Designing a nanobody against human TLR5

Human Toll-like receptor 5 (TLR5) is an innate immune receptor that senses bacterial flagellin. The site considered here spans helices, loops and a little strand, mixing charged side chains with hydrophobic surface.

Target sequence: YKYDAYLCFSSKDFTWVQNALLKHLDTQYSDQNRFNLCFEERDFVPGENRIANIQDAIWNSRKIVCLVSRHFLRDGWCLEAFSYAQGRCLSDLNSALIMVVVGSLSQYQLMKHQSIRGFVQKQQYLRWPEDLQDVGWFLHKLSQQI

Starting nanobody: EVQLVESGGGLVQPGGSLRLSCAASGFTFSDYAMGWFRQAPGQEREFVALISWSGGSTDYSDSAKGRFTISRDNAKNTVYLQMNSLKPEDTGVYFCAAVSYIYDSSGTYDYWGQGTQVTVSS

The predicted pose of the binder on its target:
Amino acid sequence: YKYDAYLCFSSKDFTWVQNALLKHLDTQYSDQNRFNLCFEERDFVPGENRIANIQDAIWNSRKIVCLVSRHFLRDGWCLEAFSYAQGRCLSDLNSALIMVVVGSLSQYQLMKHQSIRGFVQKQQYLRWPEDLQDVGWFLHKLSQQI
Amino acid sequence: EVQLVESGGGLVQPGGSLRLSCAASGFTFSDYAMGWFRQAPGQEREFVALISWSGGSTDYSDSAKGRFTISRDNAKNTVYLQMNSLKPEDTGVYFCAAVSYIYDSSGTYDYWGQGTQVTVSS
């Protein structure tokens, strides 16, 4: 694989993703970090079809991390990417799709969205912590799943 | 339209108390962590306090710890800062801020208020 993980998130979440995840996980942000990550704002080919870029990112990455926020759930491209990544996971021995819920989304609210409902029903997701003191532990846990 | 409107600032003597309020509108208040920041003239804005969206977790700067209490009332879409034992160095403009997902206390916030002046002077 070209990448350890593709991070799929709404562009409205980019500042948070950069400060919370990329600075701690991505090797291009620091040589002390563990992972070669892919994300749209840096790694997509300008001028190419957005669907083609998403599909290439999914197939060229060992893991797909979907950062499911309210912005993610309101973005048709993010939901399409989630559905496409699920199709890849059905062809693999191990699940490559990691779902991370970000923000104050309840399980009831998540269940309203058909694209993610299977993961939500099985409790197959991580939740970004509400408590600041738990952020370090969460980053360790996410790193173990990648 | 998102609005954060601070109130309750004023002039107070050292050792006195003030309670700041920040009224929020234009977004789902209970989905956001809320923070208070302050800025003295010629200084950079500094973190004072943070409260999680449910109110279940709080964090304070070293200068605020033990003297200030952040709280929220999600039914009224309001966050508060109770400031006790005020000192002249607490003088500044106090800003309310909102963020959907916390990652550290000094991070980028999604929305900011215009500020309310607090002056601690004899």

Every structure and binding effect described here is computed rather than measured. Numbering is sequential along each chain, not by an antibody scheme. Target residues are marked as such, and all others belong to the nanobody. Each variant is made from, and compared with, the reference: the best design so far.

1. Problem: In CDR3, Val99 has no steady target contact and Ser100 grazes target Gly103. What follows from Val99→Pro and Ser100→Glu? Solution: Predicted binding is far weaker, and no reliable pose emerges. Proline may distort the loop's base, but the two swaps cannot be judged separately.

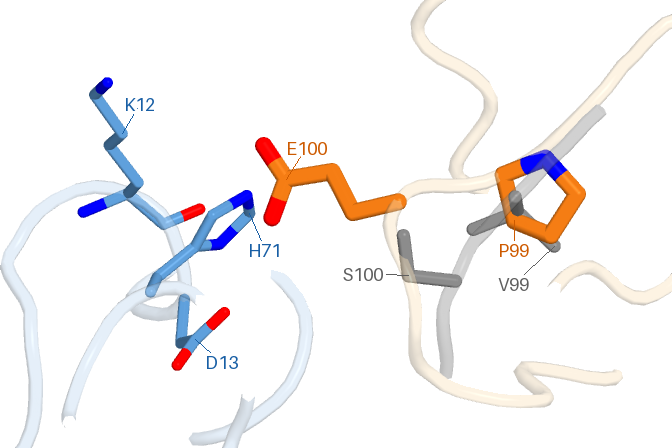
Val99→Pro and Ser100→Glu with target Lys12, Asp13 and His71, the old binder overlaid on the new pose (old side chains gray, new orange, target blue). Here and below, any dashes link polar atoms that lie close in one sampled model; the text goes by what most predictions agree on, which may be fewer bonds.

2. Problem: Ser100 skims target Gly103, and Asp104 skims target Leu132. How do Ser100→Glu and Asp104→Gly fare? Solution: The variant comes out far behind in the prediction. Its placement is uncertain, so contacts offer no explanation, though glycine might loosen CDR3.

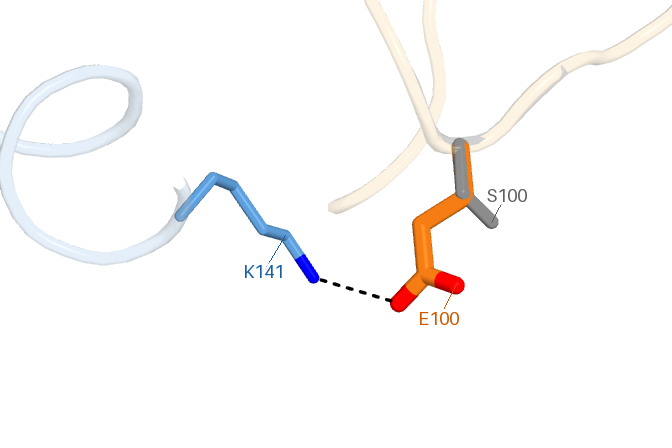
Ser100→Glu with target Lys141, the old binder overlaid on the new pose.

3. Problem: Ala33 in CDR1 and Val99 lack steady target contacts, while Ser100 brushes target Gly103. What do Ala33→Arg, Val99→Ile and Ser100→Glu do? Solution: Together they are predicted to diminish binding greatly, again without a dependable pose. Added bulk at the loop bases is one possible cause.

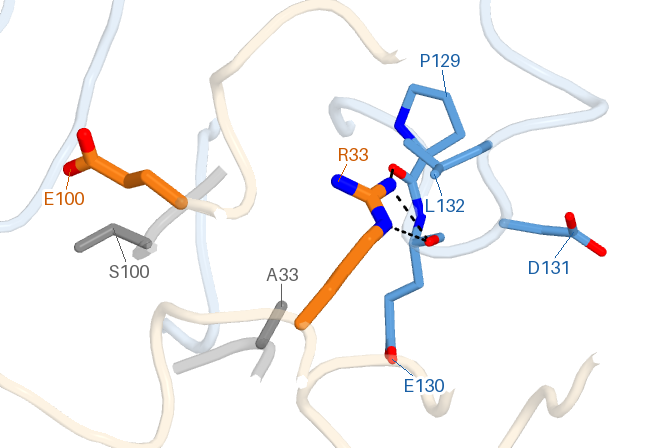
Ala33→Arg and Ser100→Glu with target Pro129, Glu130, Asp131 and Leu132.

4. Problem: Tyr103 in CDR3 lies against target Trp16, Asn19 and Ala20, hydrogen-bonding to that asparagine; Ser100 grazes target Gly103. What about Ser100→Glu with Tyr103→Leu? Solution: Predicted binding is essentially unchanged, so the starting design remains the reference. Leu103 keeps target Trp16 and Ala20 but loses the asparagine. Glu100 hydrogen-bonds to target His71 but approaches the like charge of target Asp13. Gains and losses may cancel.

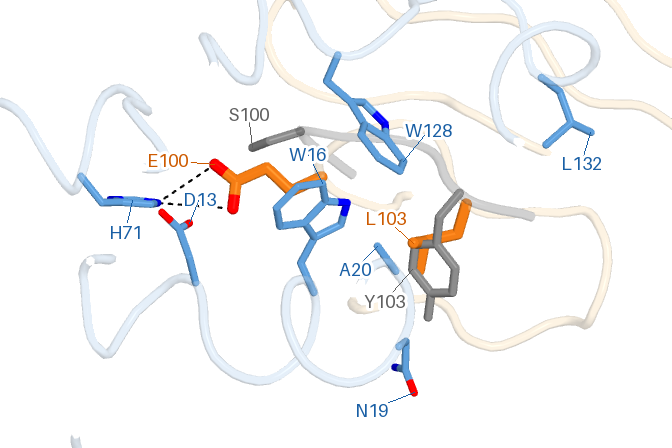
Tyr103→Leu and Ser100→Glu with target Asp13, Trp16, Asn19, Ala20 and His71.

5. Problem: Ser57 in CDR2 touches and hydrogen-bonds to target Asp131, while Ser100 hardly reaches target Gly103. How do Ser57→Arg and Ser100→Glu compare? Solution: Predicted binding is stronger, and both swaps enter the reference. Arg57 rests against target Glu130 and Asp131, forming a salt bridge with the latter. Glu100 forms a salt bridge with target Arg70 and a hydrogen bond with target His71, though target Asp13 is close. Either charge pair could contribute.

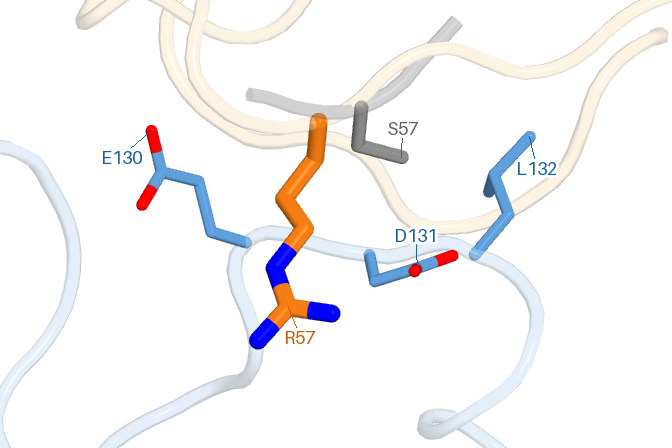
Ser57→Arg with target Glu130, Asp131 and Leu132.

6. Problem: Phe27 in CDR1 has no steady target contact, whereas Arg57 pairs with target Asp131. What results from Phe27→Arg and Arg57→Ser? Solution: This variant comes out ahead in the prediction, so the reference now carries Arg27 and Glu100. Ser57 still touches target Asp131, and Arg27 finds no lasting partner. The contacts do not explain the gain, but the Arg57 salt bridge appears dispensable.

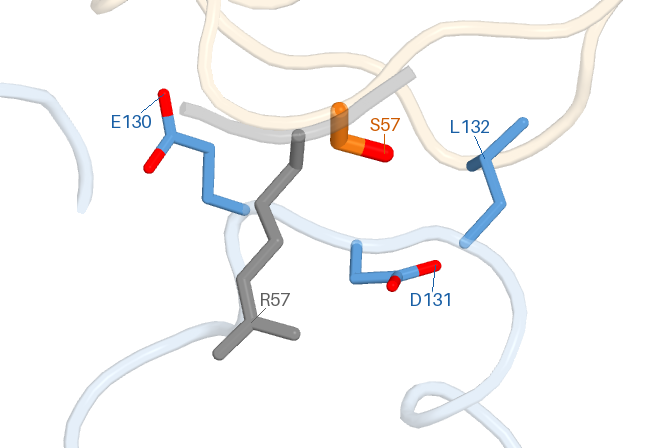
Arg57→Ser with target Glu130, Asp131 and Leu132.

7. Problem: Arg27 lacks a steady partner; Glu100 engages target Arg70 and His71, near target Asp13. What do Arg27→Phe and Glu100→Asp bring? Solution: Predicted binding is reduced. Asp100 keeps the salt bridge to target Arg70 but loses target His71, while Trp53 gains contact with target Gly103. The shorter acid may reach less well, although the swap at 27 could also matter.

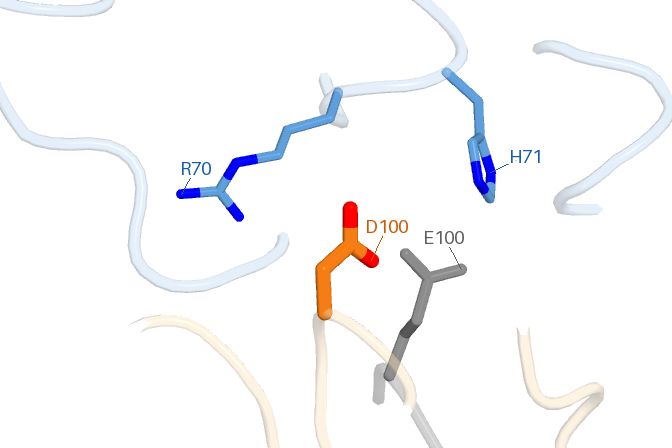
Glu100→Asp with target Arg70 and His71.

8. Problem: Asp31 in CDR1 forms a salt bridge with target Arg70 and a hydrogen bond with target Ser104; Ser105 in CDR3 grazes target Leu132. How do Asp31→Trp and Ser105→Ile fare? Solution: The prediction is about level, and the reference stays. Trp31 lies against target Arg70 without either polar link, and Ile105 remains peripheral. Trp53 gains a hydrogen bond to target Glu130 as Ser54 loses its backbone bond there. Aromatic contact with arginine may offset the losses.

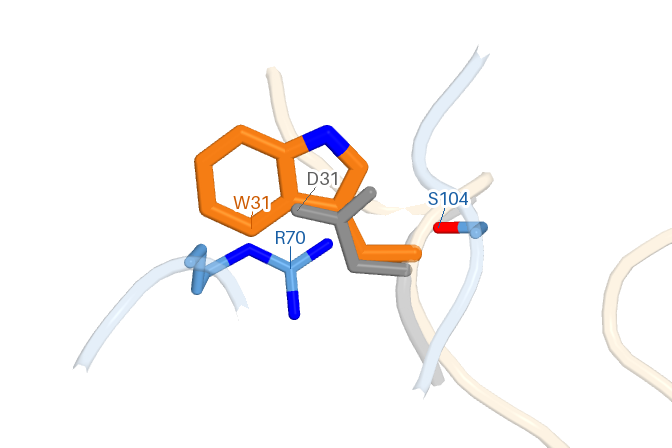
Asp31→Trp with target Arg70 and Ser104.

9. Problem: Neither Arg27 nor Ala98, at the base of CDR3, steadily touches the target. What follows from Arg27→Phe and Ala98→Arg? Solution: The pair is predicted to diminish binding sharply. Neither new residue makes steady contact. Ser54 loses its backbone bond to target Glu130, while Asp59 meets target Leu132 and Thr108 meets target Thr15. A bulky charge at 98 may shift the loops indirectly.

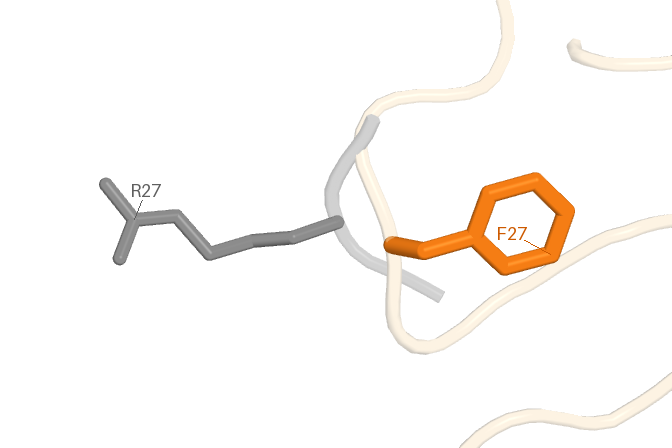
Arg27→Phe, with no target residue near enough to draw.

10. Problem: Arg27 has no steady target contact, and Ser30 in CDR1 brushes target Ser104. What about Arg27→Phe with Ser30→Asp? Solution: Predicted binding is improved, and the new reference differs from the start by Asp30 and Glu100. Phe27 gains no partner and Asp30 merely brushes the same serine, so direct contacts leave the gain unexplained.

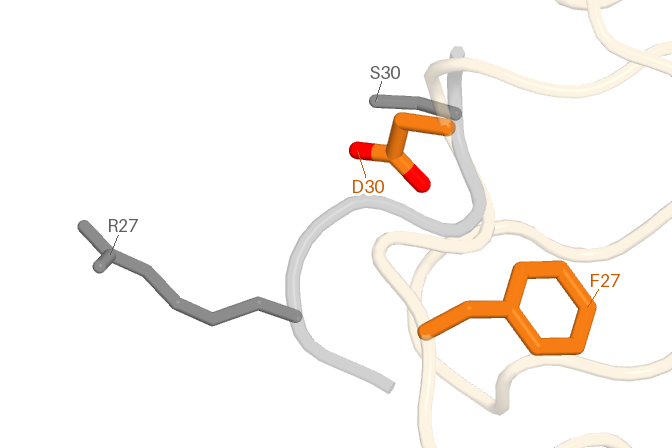
Ser30→Asp and Arg27→Phe, with no target residue near enough to draw.

11. Problem: Asp30 grazes target Ser104, and Trp53 in CDR2 rests on target Ser104 and Glu130. What do Asp30→Ser and Trp53→Tyr do? Solution: Predicted binding is about the same, and the reference stands. Both replacements keep their predecessors' contacts, suggesting that either aromatic ring can cover this patch.

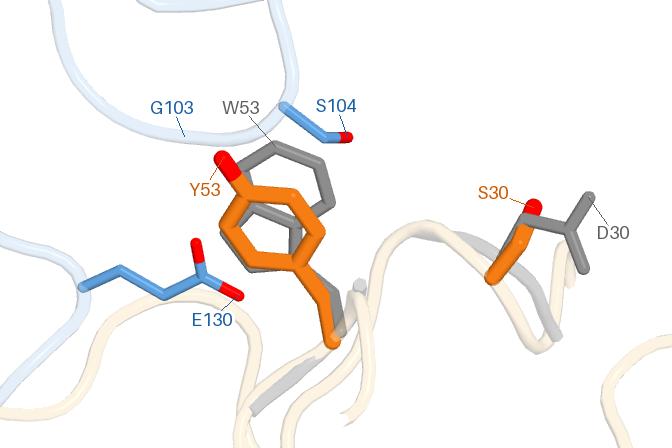
Trp53→Tyr and Asp30→Ser with target Gly103, Ser104 and Glu130.

12. Problem: Ile102 in CDR3 sits against target Leu132 and makes a backbone hydrogen bond to target Trp128; Asp30 skims target Ser104. How do Asp30→Ser and Ile102→Arg compare? Solution: The variant comes out behind in the prediction. Arg102 keeps both contacts, but Tyr103 loses its hydrogen bond to target Asn19. A charged side chain may suit this hydrophobic spot poorly, though its effect is not isolated.

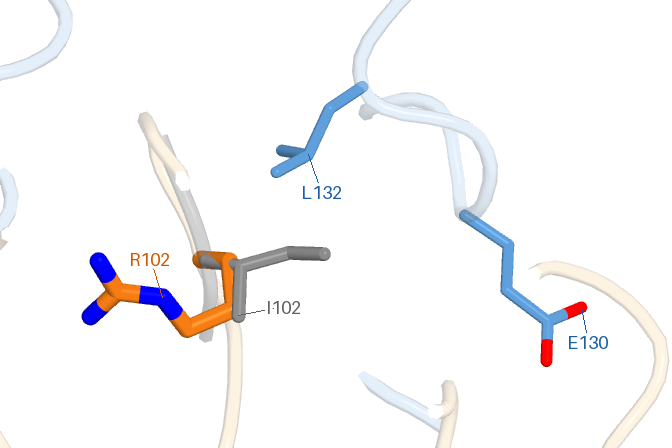
Ile102→Arg with target Glu130 and Leu132.

13. Problem: Glu100 has a salt bridge to target Arg70 and a hydrogen bond to target His71; Asp30 brushes target Ser104. What results from Asp30→Ser and Glu100→Gln? Solution: Predicted binding is much weaker. Gln100 loses both links and only grazes target Trp16 and His71. Glutamine is similar in size but neutral, and variant 11 tolerates Ser30, so the missing charge at 100 is the likely cause.

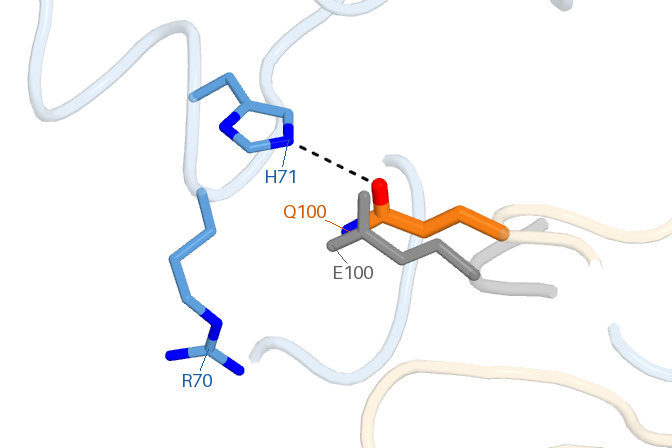
Glu100→Gln with target Arg70 and His71.

14. Problem: Asp30 lightly touches target Ser104, as Asp59 in CDR2 does target Leu132. What follows from Asp30→Ser and Asp59→Lys? Solution: Predicted binding is effectively unchanged, and neither swap is kept. Both contacts remain faint, so position 59 is probably too peripheral for its charge to matter much.

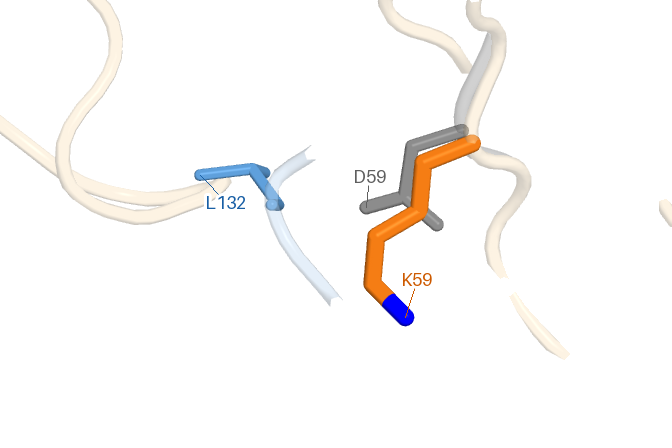
Asp59→Lys with target Leu132.

15. Problem: Ala33 in CDR1 and Ser106 in CDR3 both lack steady target contacts. How do Ala33→Tyr and Ser106→Glu fare? Solution: They are predicted to boost binding, and both join the reference. Tyr33 lies against target Glu130 and hydrogen-bonds to its backbone, while Glu106 finds no steady partner. Tyr101 gains contact with target Ser69, and Leu50 loses target Leu132. The hydrogen bonds from Glu100 to target His71 and from Tyr103 to target Asn19 also go. Tyrosine's reach plausibly explains the gain, but neither swap is tested alone.

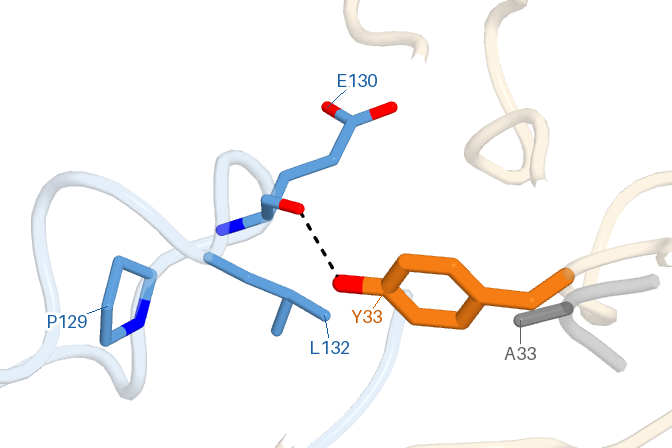
Ala33→Tyr with target Pro129, Glu130 and Leu132.

Variant 15 is the best design overall, carrying Ser30→Asp, Ala33→Tyr, Ser100→Glu and Ser106→Glu. Its predicted binding is far stronger than the starting design's, and its interface is modelled with confidence.

Final sequence: EVQLVESGGGLVQPGGSLRLSCAASGFTFDDYYMGWFRQAPGQEREFVALISWSGGSTDYSDSAKGRFTISRDNAKNTVYLQMNSLKPEDTGVYFCAAVEYIYDSEGTYDYWGQGTQVTVSS

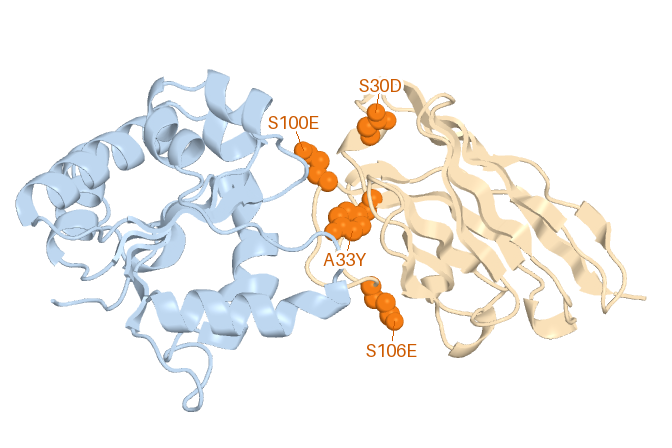
The final complex, with the target pale blue, the nanobody pale orange and side chains that differ from the start as orange spheres.

The predictions favor an acid at 100, apparently best as glutamate, facing target Arg70. Asp31 pairs with the same arginine, although a variant with tryptophan there holds level. Around target Glu130 and Asp131, they favor hydrogen-bonding hydroxyls from Tyr33, Ser52, Ser54 and Ser57, plus an aromatic ring at 53.

CDR3 supplies the rest of the modelled interface. Tyr101, never varied, hydrogen-bonds to target Asp13 and covers target Trp16, Ser69, Val102 and Gly103. Hydrophobic Ile102 meets target Leu132, and tyrosine or possibly leucine at 103 lies on the helix around target Ala20. The predictions argue against neutralizing position 100 or placing arginine at 102. Arginine at 33 or 98, proline or isoleucine at 99, and glycine at 104 also warrant caution, though each appears only alongside other swaps.